Designing a nanobody against the HNH domain-containing protein from Cytophagales

The target is an HNH domain-containing protein from Cytophagales; the sequence may be one domain of it.

Target sequence: MTGKWSKKSWTGESSAFYQTTKWKNFRKKIIEETPLCELCSQYGFVNAGKIADHIIPRSICEDLEYEVDNIQILCEDFEGGTNCHSQKTAQSRNIKLIESFIDEMENGKLQYICTEKKKKKLFELLKEKGLK

Starting nanobody, with residues numbered sequentially along the chain: QVQLVESGGGLVQPGGSLRLSCAASGSDFRKLLMGWYRQAPGEQRESVASMNSNGGANYADSVKGRFTISRDNAKNTVALQMNSLKPEDTAVYYCHALRFSGYGPEEYWGQGTQVTVSS

The two are predicted to dock like this:
Amino acid sequence: MTGKWSKKSWTGESSAFYQTTKWKNFRKKIIEETPLCELCSQYGFVNAGKIADHIIPRSICEDLEYEVDNIQILCEDFEGGTNCHSQKTAQSRNIKLIESFIDEMENGKLQYICTEKKKKKLFELLKEKGLK
Amino acid sequence: QVQLVESGGGLVQPGGSLRLSCAASGSDFRKLLMGWYRQAPGEQRESVASMNSNGGANYADSVKGRFTISRDNAKNTVALQMNSLKPEDTAVYYCHALRFSGYGPEEYWGQGTQVTVSS
Repeated sequence: MTGKWSKKSWTGESSAFYQTTKWKNFRKKIIEETPLCELCSQYGFVNAGKIADHIIPRSICEDLEYEVDNIQILCEDFEGGTNCHSQKTAQSRNIKLIESFIDEMENGKLQYICTEKKKKKLFELLKEKGLK
Repeated sequence: QVQLVESGGGLVQPGGSLRLSCAASGSDFRKLLMGWYRQAPGEQRESVASMNSNGGANYADSVKGRFTISRDNAKNTVALQMNSLKPEDTAVYYCHALRFSGYGPEEYWGQGTQVTVSS
């Protein structure tokens, strides 16, 4: 599917979540506390934070959608530059099960999908929830 | 694959100036985060200046006000203008690029260019 650029709002359900007041307030608070892209910062670069990204996507596990430890702040580049969010999305698009996602974060192609600091916190959260 | 080639190093007296240049190829230049690092003998490599994709620049405290990073998207180059050079600026200077791909972060380094500040 070429479709991430052509059909952003094709479901409406995903779009509806991001339009809720609860999400907007949650996002605003996190970005105020973490105003820079976390991935870029880990590698010594300063880029404005634009996206509150679900490390484990909502499509895989909705129960984590408001967990701060499942959120990282990423940059966005409209000109197709170093867009950390788009690159993360491309890395993970074919993984549908939470167990597979976690395994890829530990041992596979998703080892760099978030910062090392955030990965440690997320794994602690997953253990508390009985998902790891 | 991204390739980085530095130029412009040399010997200069204290108080002098040099302009380093780094030519990048093998990727859409606008997608690269670009910066300069340096390494003196026996020291760890340290960040000197960096430039994000929107043109924002950041500098090490030791070079603020003396060094200026700039990029030229038409020529696919990043430059470091170094003014008021001091002996402690003597180091090998490396061009650095970061690109995020579908396989994760990719860092690229040039071969380095020597800058020597000596009487």

Everything below, structures and outcomes alike, is computed; nothing was measured in the laboratory.

The first candidate carries two changes in CDR1, the first of the nanobody's three variable loops: Leu33→Ile/Met34→Asn. It underperforms the starting design in silico, so the start remains the best design so far. In the start, the binder's Leu33 lies against Phe45 and Thr82 of the target, while Met34 only grazes Phe45. With both changes made, the model no longer places either residue reliably. Asn is polar where Met is not, and Ile branches differently from Leu, so either change could plausibly disturb this nonpolar contact; the pair does not say which one matters.

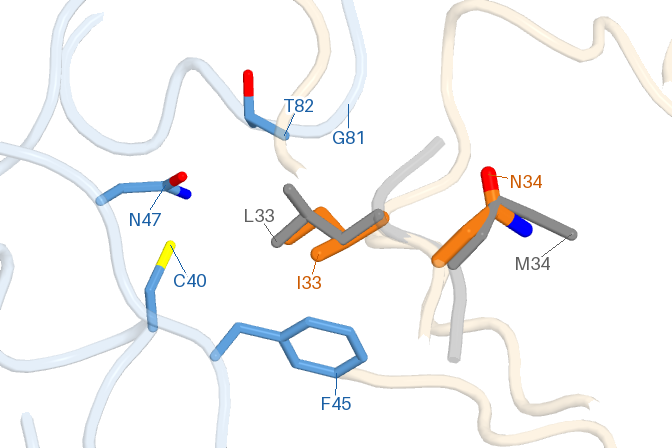
Leu33→Ile/Met34→Asn, with the old side chains in gray, the new ones in orange and the target's Cys40, Phe45, Asn47, Gly81 and Thr82 in blue. In every panel, a dashed line is a polar contact in that particular model; the text counts only contacts that most of the models share.

The next candidate changes one residue in CDR2, Ser50→Asp. Its predicted affinity decreases, and the start is kept. Ser50 is a small side chain resting against the target's Phe45. Asp is both larger and negatively charged, which probably suits a spot beside a nonpolar aromatic ring poorly. The model gives no dependable placement for Asp50, so its new surroundings cannot be described.

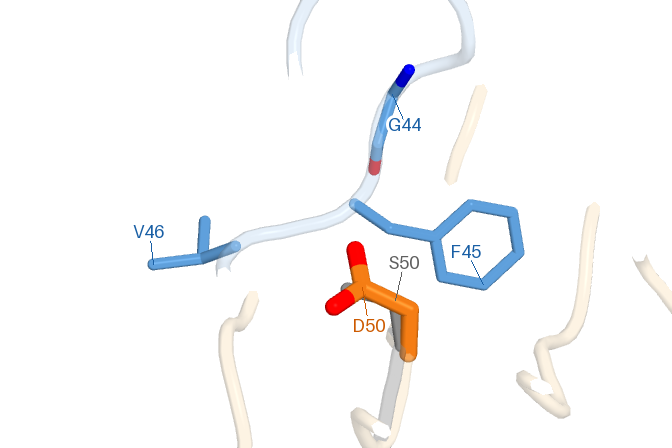
Ser50→Asp, with the variant laid onto the earlier design's pose, near the target's Gly44, Phe45 and Val46.

In CDR3, Ser101→Asn is tried on its own. Computed binding is essentially unchanged, and the start stays the best design so far. Ser101 touches the target's Gln87 and Gln91 only lightly. Asn101 is modelled with a hydrogen bond from its own backbone to Gln91. Since that bond comes from the backbone rather than the new side chain, the swap itself probably contributes little.

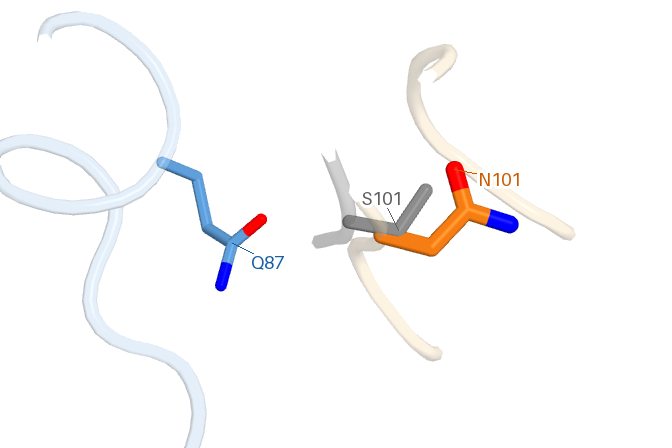
Ser101→Asn, with the target's Gln87.

Another candidate returns to CDR1 with the single change Leu33→Val. By the score it is inferior to the start, which is kept again. Leu33 sits against Phe45 and Thr82 of the target; Val33 has no placement the model trusts. Val is the smaller side chain, so it likely fills less of the space beside those two residues.

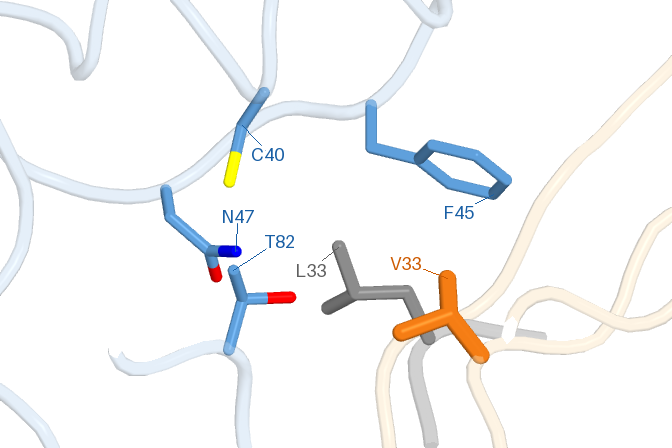
Leu33→Val, with the target's Cys40, Phe45, Asn47 and Thr82.

The following candidate joins a CDR2 change to a CDR3 change, Asn52→Leu/Leu98→Met. Predicted affinity increases by a wide margin, and both changes are carried forward in a new best design so far. Before, the side chain of Asn52 makes hydrogen bonds to the backbone of the target's Val46 and to Asn47. Leu52 gives these up and lies against Asn47 instead. At position 98, Met touches the same two target residues as Leu did, Tyr43 and Phe45. A nonpolar side chain at 52 may be a better match for this part of the surface than a polar one, but with two changes made together the gain cannot yet be assigned to either.

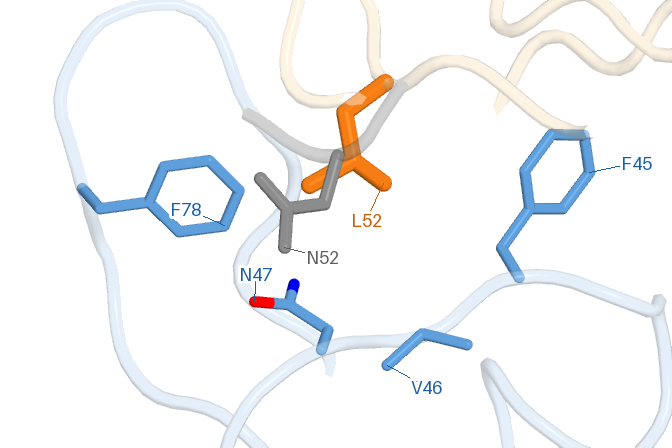
Asn52→Leu, with the target's Phe45, Val46, Asn47 and Phe78.

Ser101→Asn is now repeated in this new background. Predicted binding is again about the same, so Ser101 stays. Here the backbone of Ser101 forms a hydrogen bond to the target's Tyr112, and in the variant that bond is gone, leaving light contact with Gln87 and Gln91. The lost bond does not show up in the ranking, and the contacts do not explain why.

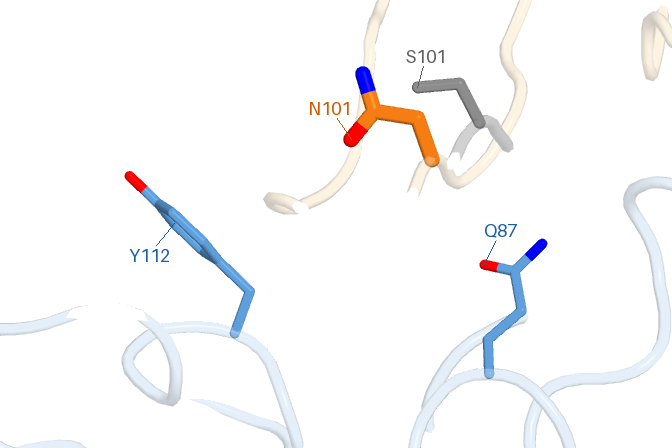
Ser101→Asn in the new background, with the target's Gln87 and Tyr112.

A candidate with one change in CDR1 and one in CDR3 follows, Leu33→Ile/Gly102→Tyr. Computed binding goes down sharply, and neither change is kept. Leu33 was resting on Phe45 and Thr82, and Gly102 was only brushing Gln87 and Gln91. Neither replacement is placed with confidence. Tyr is far bulkier than Gly, which has no side chain at all, so crowding is a possible cause, but the change at 33 may share the blame.

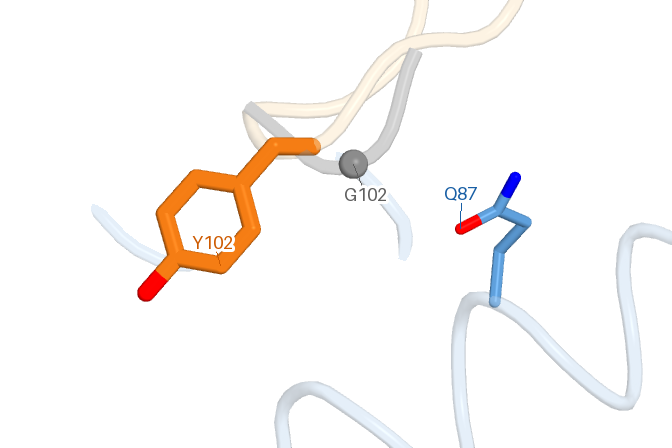
Gly102→Tyr, with the variant laid onto the earlier design's pose, near the target's Gln87.

Next come two aromatic replacements, one in CDR2 and one in CDR3: Asn54→Tyr/Ser101→Phe. The pair is inferior by the score, and the best design so far stands. Asn54 had no steady contact with the target, whereas Tyr54 is modelled with a hydrogen bond to Asp77 and packing against Asp77 and Gly80. Phe101 loses the backbone hydrogen bond to Tyr112 and only skims Gln87, while the backbone of the neighboring Gly102 gains a hydrogen bond to Gln91. On paper that is more contact rather than less, so the listed contacts do not account for the drop, and the two changes cannot be separated.

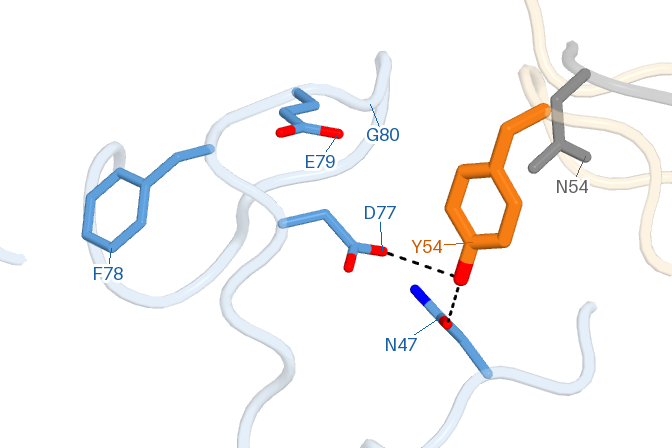
Asn54→Tyr, with the target's Asn47, Asp77, Phe78, Glu79 and Gly80.

Two CDR3 residues change together in Ser101→Asp/Pro105→Ser. Predicted affinity decreases by a large amount, and both are dropped. Pro105 had been lying against Tyr43, Gln111 and Tyr112 of the target, and the backbone of Ser101 had been hydrogen-bonded to Tyr112. The model cannot settle either new residue. Ser is smaller and more polar than Pro, so it would probably cover the two tyrosines less well, though the charge brought in at 101 could also contribute.

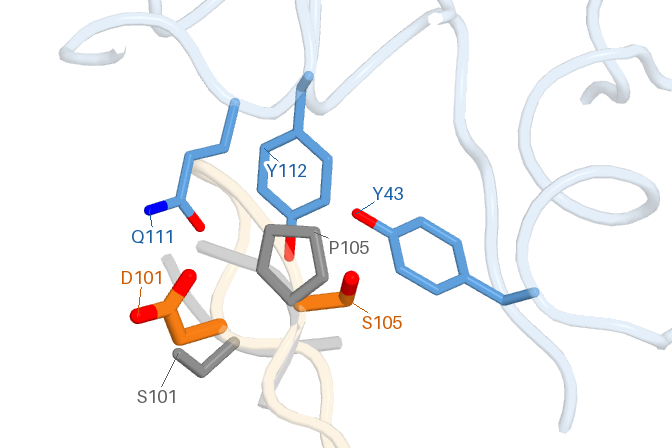
Ser101→Asp/Pro105→Ser, with the variant laid onto the earlier design's pose, near the target's Tyr43, Gln111 and Tyr112.

Position 52 in CDR2 is changed again, this time alone, as Leu52→Phe. This candidate falls far behind in silico, and Leu52 is retained. Leu52 packs against the target's Asn47; Phe52 has no reliable modelled position. Phe is nonpolar like Leu but larger and flat, so the likeliest problem is size or shape rather than polarity.

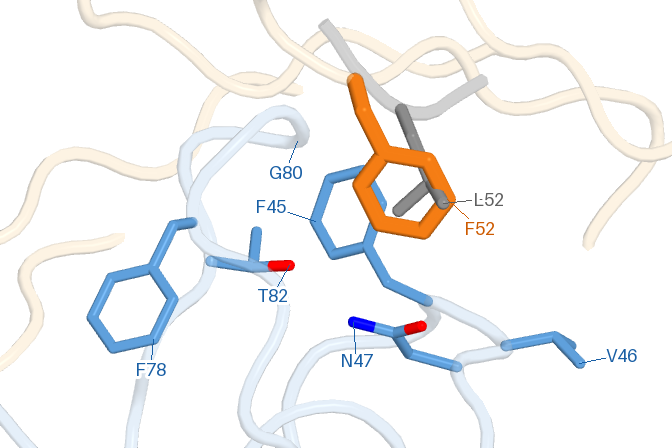
Leu52→Phe, with the target's Phe45, Val46, Asn47, Phe78, Gly80 and Thr82.

One residue along in CDR2, the change is Ser53→Asp. Computed binding goes up plainly, and Asp53 joins the best design so far. The side chain of Ser53 had made one hydrogen bond, to the backbone of the target's Gly80. That of Asp53 instead bonds to both the backbone and the side chain of Thr82, and packs against Gly81 and Thr82. Asp is longer than Ser and carries a negative charge, which probably lets it reach this polar stretch and hold stronger hydrogen bonds there.

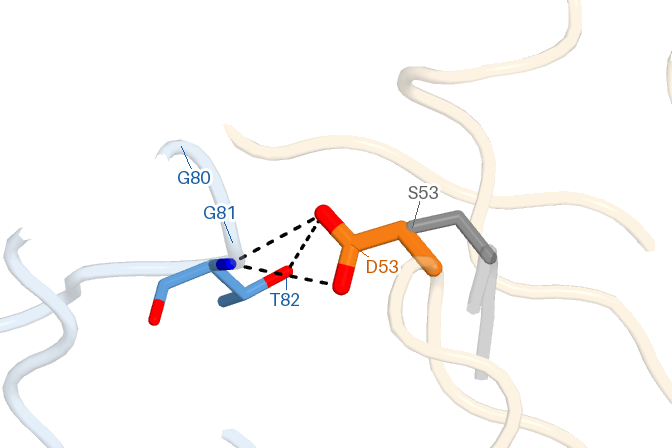
Ser53→Asp, with the target's Gly80, Gly81 and Thr82.

Still in CDR2, a candidate tests Asn58→Met. Its predicted binding is much reduced, and Asn58 is kept. Asn58 rests against Val46 of the target, and Met58 cannot be placed with any certainty. A nonpolar residue beside Val46 might seem a fair match, but Met is longer and more flexible than Asn, and that extra length may be what fails to fit.

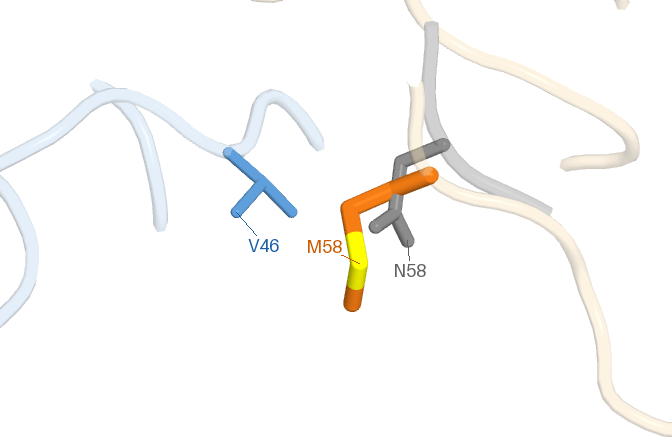
Asn58→Met, with the target's Val46.

A paired candidate covers CDR1 and CDR2 with Leu33→Met/Ser50→Leu. It is far inferior by the score, and the best design so far does not move. Leu33 and Ser50 both lie against the target's Phe45, and neither replacement gets a trustworthy position. Leu is considerably larger than Ser, so crowding near Phe45 is a reasonable suspicion, although Met33 was changed at the same time.

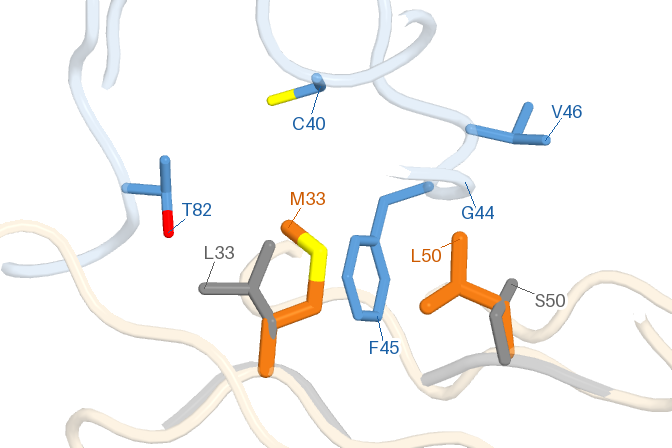
Leu33→Met/Ser50→Leu, with the variant laid onto the earlier design's pose, near the target's Cys40, Gly44, Phe45, Val46 and Thr82.

In CDR3, position 98 is now changed by itself, Met98→Leu, which restores the residue found in the start. Predicted affinity increases plainly, and Leu98 is carried forward. Both side chains pack on the target's Tyr43 and Phe45, so the direct contacts look alike. The differences lie nearby: Phe100 gains contact with Tyr112 while losing Tyr43, and the backbones of Ser101 and Gly104 now hydrogen-bond to Tyr112. Asp53 no longer packs on Gly81, and the backbone bond from Ser101 to Gln91 is lost. Leu is stiffer than Met, which may help hold the loop in place. The result also suggests that the earlier gain from Asn52→Leu/Leu98→Met came from Leu52 rather than Met98.

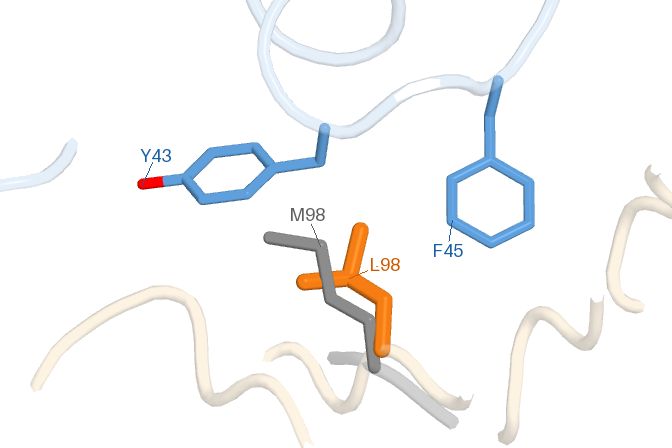
Met98→Leu, with the target's Tyr43 and Phe45.

Two more CDR3 changes are made together, Phe100→Trp/Pro105→Ile. The candidate greatly underperforms in silico, and both are left out. Phe100 had packed on Thr82, Cys84 and Tyr112; Trp100 keeps Cys84, picks up Leu39 and loses the other two. Ile105 holds on to Tyr43 but gives up Gln111 and Tyr112. The whole modelled pose shifts, and the backbone hydrogen bonds from Ser101 and Gly104 to Tyr112 disappear. Trp is larger than Phe and may force this movement, but Ile105 could be involved as well.

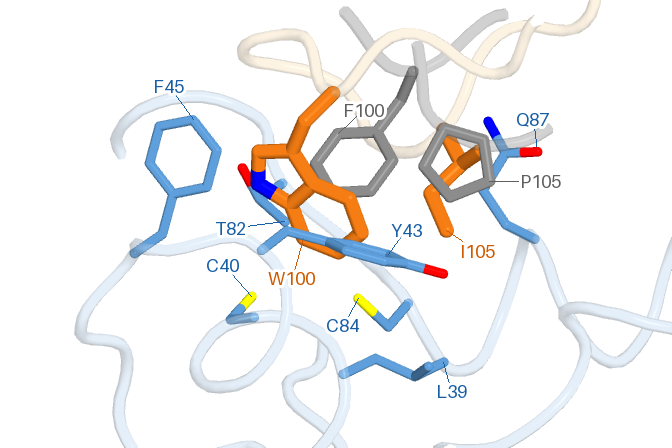
Phe100→Trp/Pro105→Ile, with the target's Leu39, Cys40, Tyr43, Phe45, Thr82, Cys84 and Gln87.

A last CDR3 change is Gly102→Arg. Predicted binding is unchanged to within the noise of the ranking, and Gly102 stays. Both residues make only slight contact with the target's Tyr112. Arg is long and positively charged, yet it finds no firm partner here, which fits the flat result.

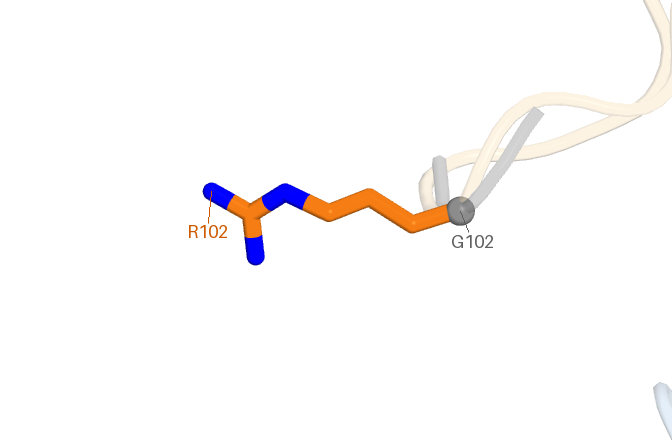
Gly102→Arg, where no target residue is close enough to be drawn.

The overall best is therefore the design that took on Leu98 after Leu52 and Asp53. Since position 98 is back to its original residue, it differs from the start only by Asn52→Leu/Ser53→Asp, and its computed binding is far better than the start's.

Final sequence: QVQLVESGGGLVQPGGSLRLSCAASGSDFRKLLMGWYRQAPGEQRESVASMLDNGGANYADSVKGRFTISRDNAKNTVALQMNSLKPEDTAVYYCHALRFSGYGPEEYWGQGTQVTVSS

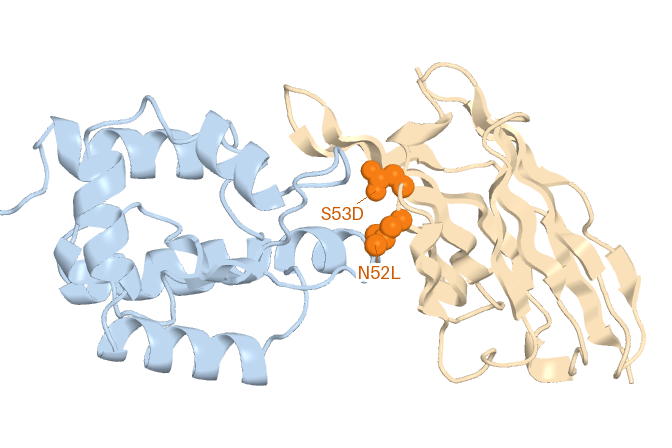
The whole final complex, with the target in pale blue, the binder in pale orange and the side chains that differ from the start as orange spheres.

What the predictions favor against this target is a compact nonpolar core with one well-placed charge beside it. The core forms around the target's Phe45, with Tyr43 and Val46 close by. Position 52 prefers Leu, which in the final model touches Phe45, Val46 and Asn47; Asn ranks lower there, and Phe much lower. Position 98 also prefers Leu to Met. At 33, Leu is the safest choice: Val is worse alone, and Ile and Met appear only in pairs that failed. Position 50, also against Phe45, seems to need something small like Ser, since Asp is worse alone and Leu fails in a pair. Asn58 should stay rather than become Met.

Beside this core, position 53 favors Asp, whose side chain hydrogen-bonds to Thr82. On the CDR3 side, Phe100 and Pro105 cover Thr82, Cys84, Tyr43, Gln111 and Tyr112. They are best left alone, though their replacements were only ever tested in pairs. Positions 101 and 102 look more tolerant: Asn at 101 and Arg at 102 change little, while Phe or Asp at 101 and Tyr at 102 occur only in losing pairs, so their own effects remain open. His96 and Glu107 also touch the target, at Phe45 and Tyr43, but were never varied. The main things to avoid are bulk added to positions that already fit snugly, charge placed against Phe45, and the assumption that more contacts mean a better prediction, which the candidate with Tyr54 and Phe101 contradicts.